Mutations in a nanobody directed at a NUDIX domain-containing protein

The target was a NUDIX domain-containing protein from Cellvibrionaceae.

Target sequence: MDKACPVVLRNRENQLEILAFRHPLAGTQLVKGTIEPGEASFAASQRELFEEAGITLKAKDQLLKWQRRPDEPIWDIWVMEPGDHLPDCWDHYCEDDGGRLFHYFWHPLSLSTDSEWHPVFVDALTAIRETIVNTQHWRVK

Starting nanobody, numbered sequentially along the chain: QLQLVESGGGLVQAGGSMRLSCAASRNIRNDSMGWHRQAPGKQRELVAKIIAGSTSYADSVKGRFTISRDNTKNTVYLQMNSLKVEDTAVYYCAAYDFDESKEYWGQGTQVTVSS

A model of the two together, with the target as the first chain:
């Protein structure tokens, strides 16, 4: 089933950063969730961001449709409204998966990933970074 | 759906070794896997996790415990060496199903370390 991935960006000290979180069991990830039957992918991006991170932002641009492997779901990746107003970090209690505390933080796009990143998200981050460089859709006020 | 079944627990003398196994009911190639433990009267704590090929450990077990995965057998292992009495606990296998964004837990297996 296809996935929605809401990408939240901010500009800090001339460096573009992406919102990420630490899952206590699964490591560092981006927000992602299943698109429901009949749901537009931009709406799924907004809904998943609210559910998993506790923030409300509108989807602005479809960045790419991305498939890691032929046997894996397609991700519909959206750039959301800029996150410059959001805190440097916060915790959000996500009731999905029986209730877990997700720690949100900002990852510089140019920074390599450490071993806490789930490998699927290492690959997703690479695709996001390349697309942003090529399309110039990442302008942050 | 994912079922996890732990095995390999039991009684062992301090300084001894033991290997726990966690059999998964399906392919776990993309899942994050971990071992947790809960001693009587204490909170459950993460012992070791493996995210693809990357491993990490609680400070209390570093150098003594090794988590590994065999994707051809859909199985995760915890090799426990130089066991101490304070390692006595129920050990739980956990998986994070990446596609469903869902956690699954095994029933637990008792490890008792006697002095």
């Amino acid at each position: 089933m296809d996935k929605a991935c809401p990408v939240v960006l901010r500009n800090r000290e001339n460096q573009l950063e992406i919102l990420a979180f630490r899952h206590p069991l699964a490591g560092t990830q981006l927000v992602k969730g299943t698109i429901e039957p009949g749901e537009a992918s931009f709406a799924a991006s907004q809904r998943e961001l609210f559910e998993e991170a506790g923030i409300t932002l509108k989807a602005k641009d479809q960045l790419l449709k991305w498939q890691r492997r032929p046997d894996e779901p397609i991700w519909d990746i959206w750039v959301m409204e800029p996150g410059d107003h959001l805190p440097d970090c916060w915790d959000h209690y996500c009731e999905d998966d029986g209730g877990r505390l997700f720690h949100y933080f900002w990852h510089p796009l140019s920074l390599s990933t450490d071993s806490e990143w789930h490998p699927v998200f290492v690959d997703a981050l690479t695709a996001i970074r390349e697309t942003i460089v090529n399309t110039q859709h990442w302008r942050v006020k | 759906q994912l079922q996890l079944v732990e095995s390999g627990g039991g009684l062992v003398q301090a300084g001894g070794s033991m290997r726990l196994s966690c059999a998964a009911s399906r392919n776990i190639r993309n899942d994050s896997m971990g071992w947790h433990r809960q001693a009587p009267g204490k909170q459950r704590e993460l012992v070791a996790k493996i995210i693809a090929g990357s491993t990490s450990y609680a400070d209390s077990v570093k150098g003594r415990f090794t988590i590994s995965r065999d994707n051809t057998k859909n199985t995760v292992y915890l090799q426990m060496n130089s066991l101490k009495v304070e390692d006595t606990a129920v050990y739980y296998c956990a998986a994070y199903d990446f596609d469903e964004s869902k956690e699954y837990w095994g029933q637990g297996t008792q490890v008792t370390v006697s002095s």

All structures and binding outcomes described here were predicted by computation, not measured.

1. The first step changed serine 32 to alanine in the binder's CDR1, where the serine rested against target Ala26. Predicted engagement with the target intensified greatly, and this variant became the working design. Ala32 kept the contact, while binder Lys49 gained packing on target Leu25, binder Tyr96 reached target Gln29, and binder Asp99 formed a salt bridge with target Lys3. A methyl group probably suited this nonpolar spot better than a hydroxyl.

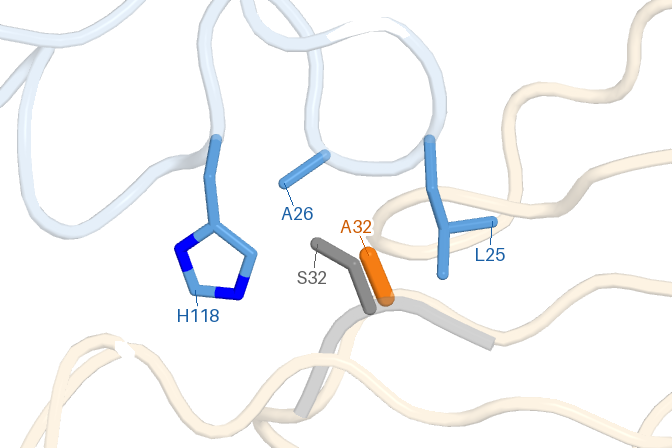
Serine 32 to alanine near target Leu25, Ala26 and His118, with the old side chain gray, the new one orange and target residues blue. Each close-up shows one of several predicted models, with close polar atoms joined by dashes; the text follows the consensus of the predictions, so the two can differ.

2. In CDR3, phenylalanine 98 was mutated to threonine. Its ring had lain against target Ala26, Gln29, His118, Val120 and Phe121. The mutation strongly destabilized the modelled complex and was dropped. Thr98 hydrogen-bonded to target His118 but no longer reached Ala26 or Gln29, suggesting that it was too small for the pocket.

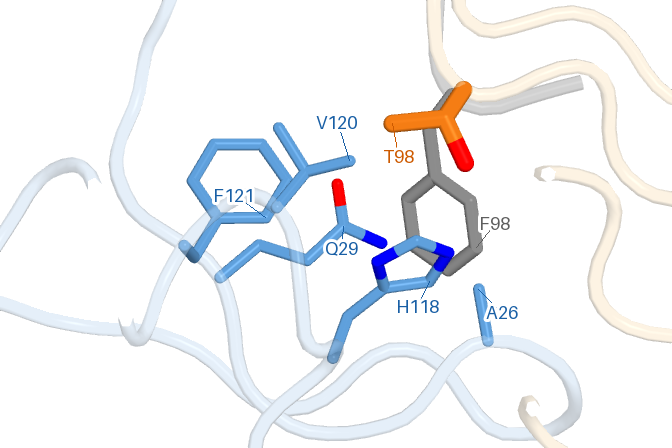
Phenylalanine 98 to threonine among target Ala26, Gln29, His118, Val120 and Phe121.

3. Asparagine 30 in CDR1, whose backbone hydrogen-bonded to target His118, was changed to aspartate. Predicted affinity showed no real departure from the working design, which kept asparagine. Asp30 lay near the like charge of target Glu72 but preserved the backbone bond, which probably depended little on the side chain.

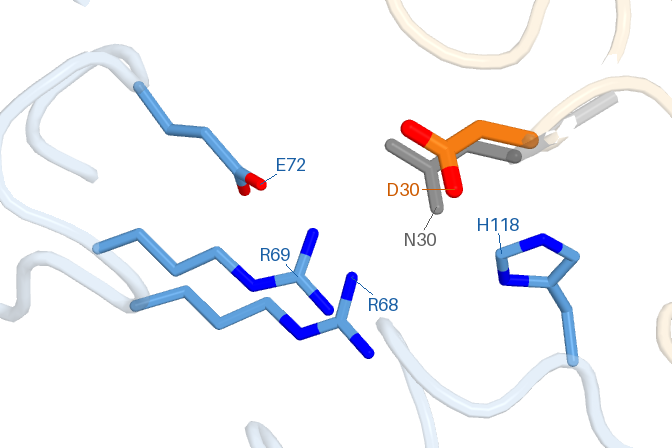
Asparagine 30 to aspartate near target Arg68, Arg69, Glu72 and His118.

4. Tyrosine 96 in CDR3 was mutated to asparagine. The tyrosine had touched target His23, Ala26 and Gln29, hydrogen-bonding to the last. Engagement was predicted to fade, so tyrosine stayed. Asn96 bonded to target His23 and still touched Ala26, but it lost Gln29, and binder Glu103 lost hold of target His23. The broad ring probably supplied packing that a short amide could not.

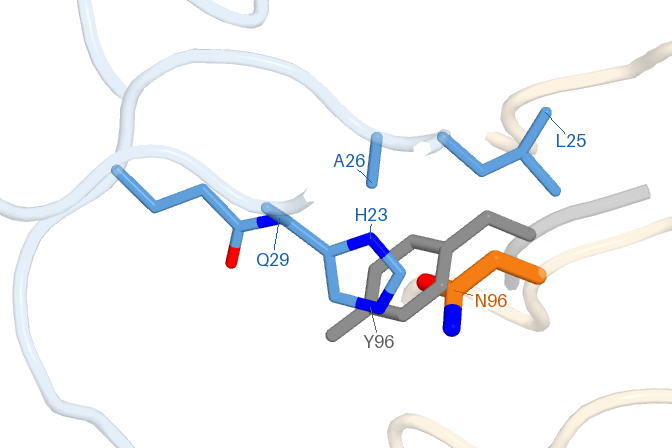
Tyrosine 96 to asparagine beside target His23, Leu25, Ala26 and Gln29.

5. Lysine 102 in CDR3, which only grazed target Asp97, was changed to arginine. This left the computed stability of the complex essentially unchanged, and lysine was retained. Arg102 made fuller contact with target Asp97, but exchanging one positive side chain for another apparently added little.

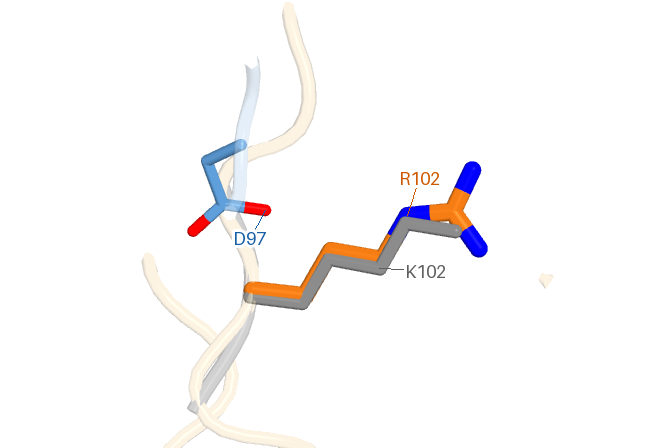
Lysine 102 to arginine beside target Asp97.

6. This step combined three CDR2 mutations: glycine 53 to aspartate, serine 54 to alanine and threonine 55 to proline. Only the serine had made a steady contact, a hydrogen bond to target Ser115. Predicted affinity improved, and all three entered the working design. Ala54 merely brushed target Ser115, the other two made no lasting contact, and binder Ile51 gained packing on target Glu116. These contacts did not clearly explain the gain, and no single mutation could be credited.

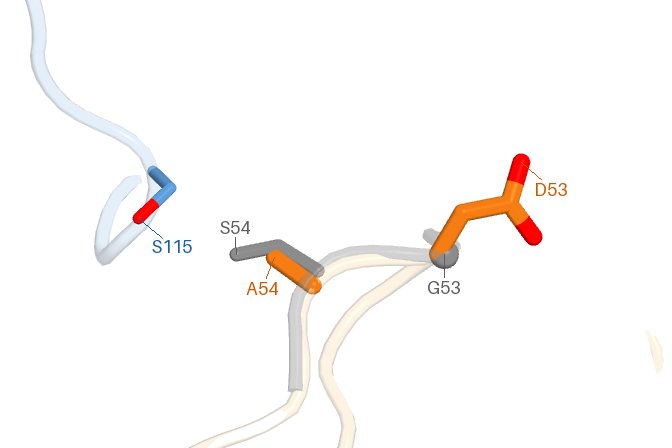
Serine 54 to alanine and glycine 53 to aspartate, shown with target Ser115.

7. Asparagine 30 to aspartate was tried in the new working design, where the asparagine's backbone still bonded to target His118. Predicted engagement remained about steady, and the mutation was not adopted. As before, the backbone bond survived, and the nearby charge of target Glu72 seemed to cost little.

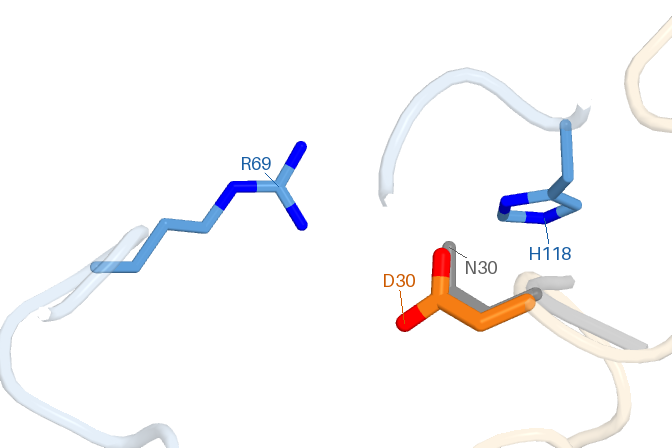
Asparagine 30 to aspartate near target Arg69 and His118.

8. Three CDR3 mutations came together: tyrosine 96 to alanine, phenylalanine 98 to asparagine and glutamate 103 to tyrosine. Both rings had touched target Ala26 and Gln29, among other residues, and the glutamate had formed a salt bridge with target Arg100. The set severely destabilized the modelled complex and was discarded. Ala96 touched only target Leu25 and Ala26, and Asn98 only target His118. Tyr103 bonded to the backbone of target Leu25 but lacked the salt bridge. Losing both rings was a plausible cause, given steps 2 and 4.

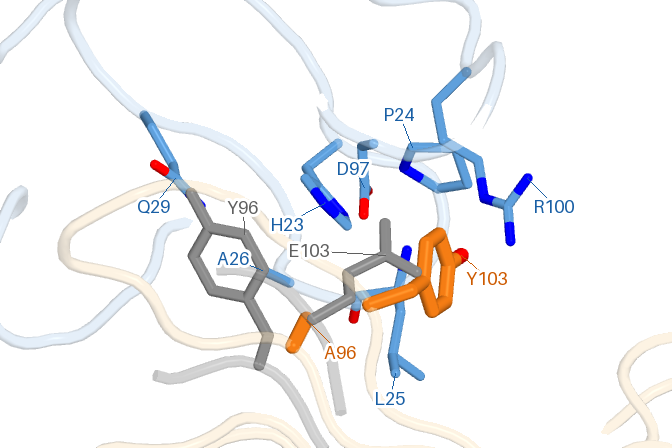
Glutamate 103 to tyrosine and tyrosine 96 to alanine near target His23, Leu25, Ala26, Gln29, Asp97 and Arg100.

9. The next step changed lysine 49 to leucine in CDR2, with aspartate 99 to tryptophan and serine 101 to glutamate in CDR3. The lysine and aspartate had formed salt bridges with target Glu116 and Lys3, respectively, and the serine had hydrogen-bonded to target Lys32. Predicted affinity declined steeply, and none was kept. Both bridges vanished, although Trp99 packed widely. Glu101 paired with target Lys32 but sat near target Glu48 and Glu52. Lost charge pairs and new repulsion may have outweighed the added packing.

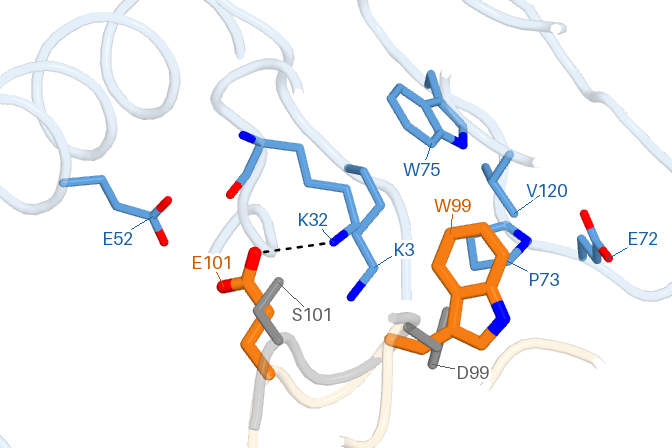
Aspartate 99 to tryptophan and serine 101 to glutamate near target Lys3, Lys32, Glu52, Pro73 and Trp75.

10. Isoleucine 51 in CDR2, which nestled against target Ala26, Glu116 and His118, was mutated to arginine. Predicted engagement faded sharply, and isoleucine stayed. Arg51 touched target His118 and bonded to the backbone of Ser115, but lost the other packing, while binder Ala52 parted from target Pro119. A long, charged side chain probably fitted this site poorly.

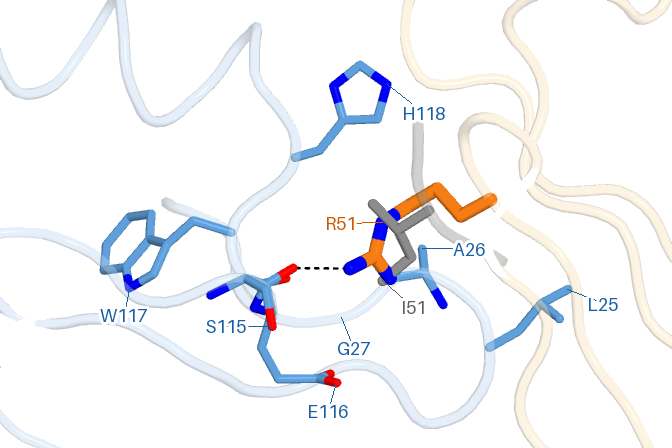
Isoleucine 51 to arginine near target Ala26, Ser115, Glu116 and His118.

11. Phenylalanine 98, still among target Ala26, Gln29, His118, Val120 and Phe121, was changed to tyrosine. The mutation stabilized the modelled complex and joined the working design. Tyr98 retained all of that packing except on Val120 and added a hydrogen bond to the backbone of target Ala26. The ring probably continued to fill the pocket while its hydroxyl found a partner.

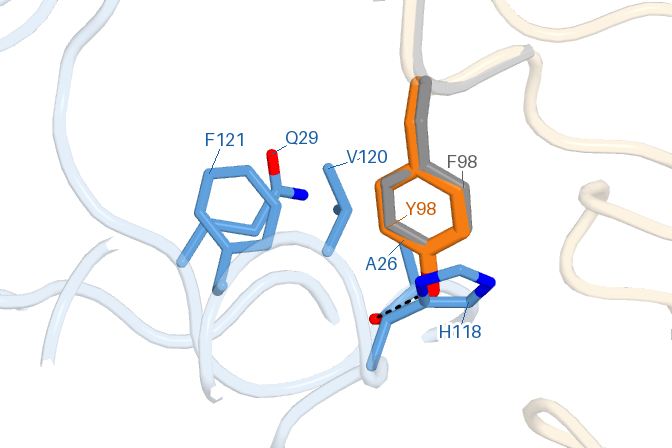
Phenylalanine 98 to tyrosine among target Ala26, Gln29, His118, Val120 and Phe121.

12. Isoleucine 51, again touching target Ala26, Glu116 and His118, was mutated to asparagine. Predicted affinity fell far below that of the working design, and the mutation was dropped. Asn51 bonded to the backbone of target Glu116 but packed only against His118. Since asparagine is close to isoleucine in size, lost nonpolar contact was the likely cause.

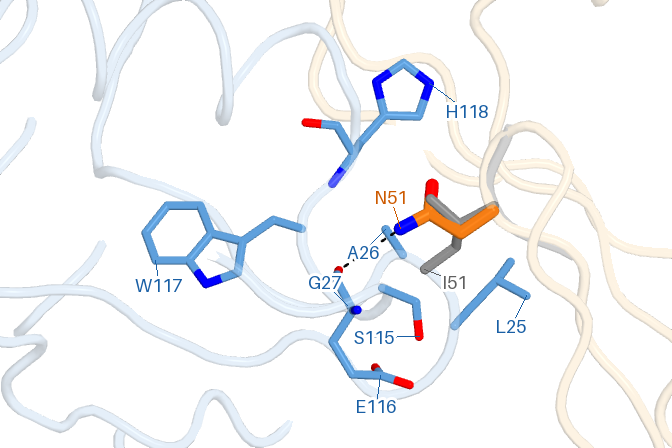
Isoleucine 51 to asparagine near target Ala26, Glu116 and His118.

13. This step changed isoleucine 51 to aspartate, tyrosine 96 to phenylalanine and serine 101 to asparagine. The isoleucine had its same three partners, the tyrosine lay against target His23, Ala26 and Gln29, and the serine skimmed target Lys32 and Asp97. Predicted engagement weakened greatly, and the set was discarded. Phe96 preserved the ring's packing and Asn101 bonded to target Lys32 and Glu52, but Asp51 contacted only target His118. Another polar residue at position 51 was the likeliest cause, though it was not tested alone.

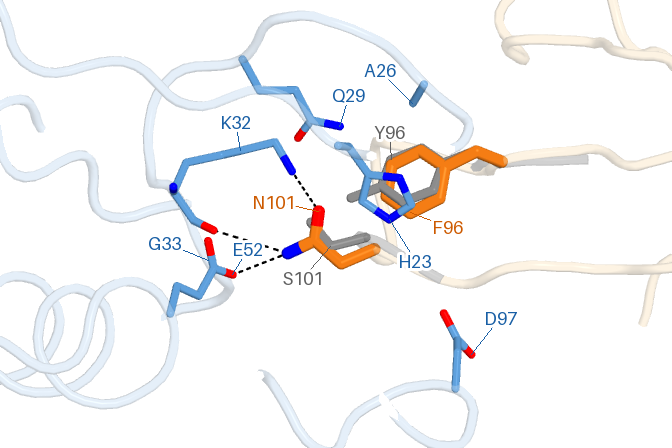
Tyrosine 96 to phenylalanine and serine 101 to asparagine near target His23, Ala26, Gln29, Lys32 and Glu52.

14. Alanine 32, in contact with target Ala26, was mutated to aspartate. This greatly destabilized the modelled complex, so alanine remained. Asp32 kept that contact and hydrogen-bonded to target His118, but binder Asn30 lost its bond to that histidine, and binder Lys49 lost target Pro24 and Leu25. Burying a charge here was probably costly and disturbed the neighbouring contacts.

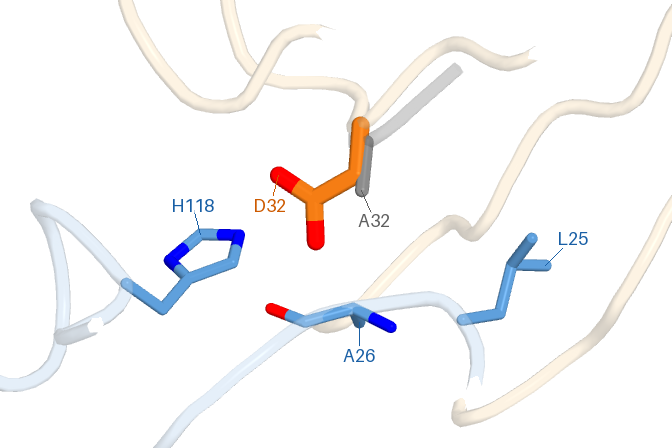
Alanine 32 to aspartate near target Leu25, Ala26 and His118.

15. Three CDR2 mutations were combined: isoleucine 51 to glycine, alanine 52 to leucine and alanine 54 to asparagine. The isoleucine had touched target Ala26, Glu116 and His118, while the alanines met target Pro119 and, faintly, Ser115. Predicted affinity declined, and none was carried forward. Gly51 made no steady contact, Leu52 lay against target His118 and Pro119, and Asn54 bonded to target Ser115. The new contacts may have partly offset the missing isoleucine.

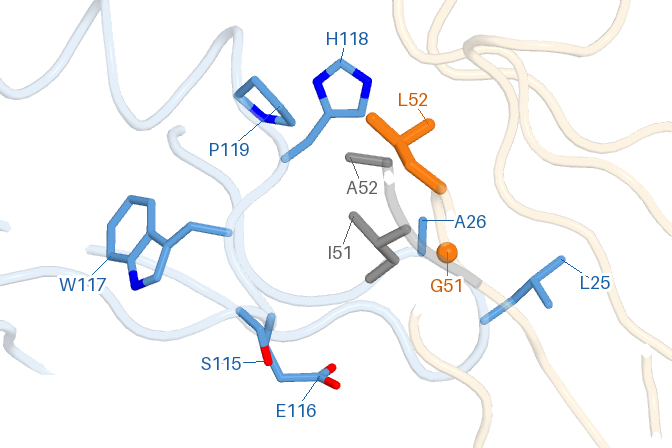
Isoleucine 51 to glycine and alanine 52 to leucine near target Ala26, Glu116, His118 and Pro119.

16. In CDR3, tyrosine 98 was changed to isoleucine, aspartate 99 to glutamate and glutamate 103 to tyrosine. The original tyrosine had bonded to the backbone of target Ala26, and the two acids had paired with target Lys3 and Arg100. Predicted engagement faded steeply, and the working design stood. Both salt bridges disappeared, and Ile98 failed to reach target Ala26 or Gln29. The missing ring probably contributed, as in step 2, but the effects could not be separated.

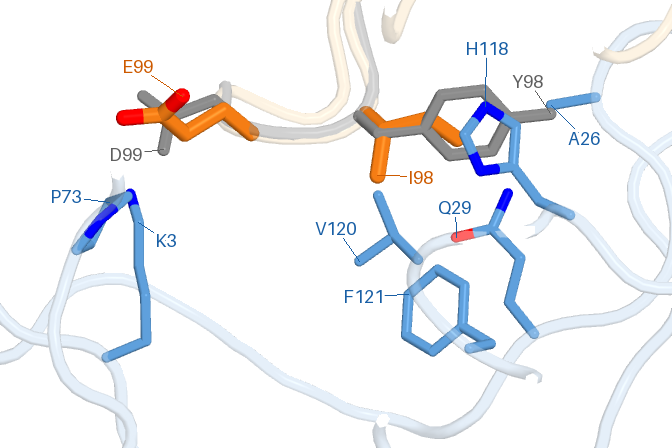
Tyrosine 98 to isoleucine and aspartate 99 to glutamate near target Lys3, Ala26, Gln29, Pro73, His118 and Phe121.

17. Glutamate 103 was mutated to leucine. It had hydrogen-bonded to target His23, formed a salt bridge with target Arg100 and bonded through its backbone to the like-charged target Asp97. The computed stability of the complex was about unchanged, and glutamate was retained. Leu103 only rested against target Asp97, so relief of repulsion may have balanced the lost bonds.

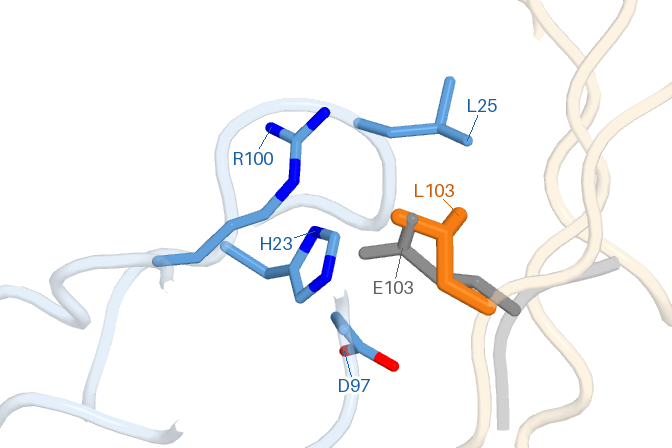
Glutamate 103 to leucine near target His23, Leu25, Asp97 and Arg100.

The best design overall was that of step 11, which was predicted to bind far better than the start, with a confidently modelled interface. It carried serine 32 to alanine, glycine 53 to aspartate, serine 54 to alanine, threonine 55 to proline and phenylalanine 98 to tyrosine.

Final sequence: QLQLVESGGGLVQAGGSMRLSCAASRNIRNDAMGWHRQAPGKQRELVAKIIADAPSYADSVKGRFTISRDNTKNTVYLQMNSLKVEDTAVYYCAAYDYDESKEYWGQGTQVTVSS

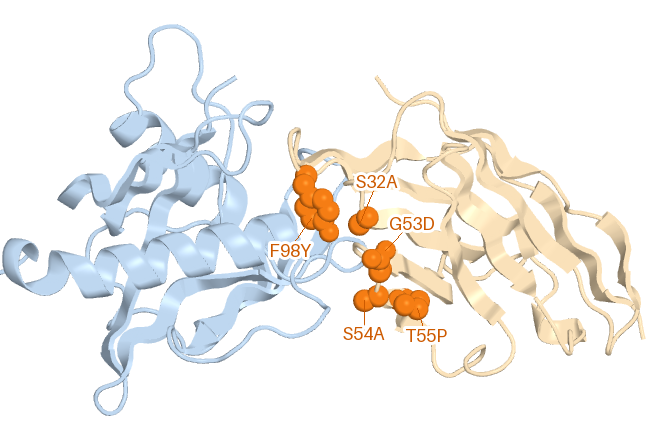
The whole final complex, with the target pale blue, the binder pale orange and side chains that differ from the start as orange spheres.

Against this target, the predictions favored a binder that surrounded target Ala26 with four side chains: a small nonpolar alanine at position 32, a hydrophobic isoleucine at 51, and aromatic rings at 96 and 98. Tyrosine was the best residue tried at 98, where it packed against target His118 and Phe121 and bonded to the backbone of Ala26. Binder Asp53, Ala54 and Pro55 were favored as a group. The salt bridges from binder Lys49 and Asp99 to target Glu116 and Lys3 seemed worth keeping, although neither was tested alone, while binder positions 30, 102 and 103 each tolerated the substitution tried singly.

The predictions disfavored polar or charged residues at binder positions 32 and 51, and removal of either aromatic ring. At these positions, a new hydrogen bond did not make up for lost packing or a poorly placed charge.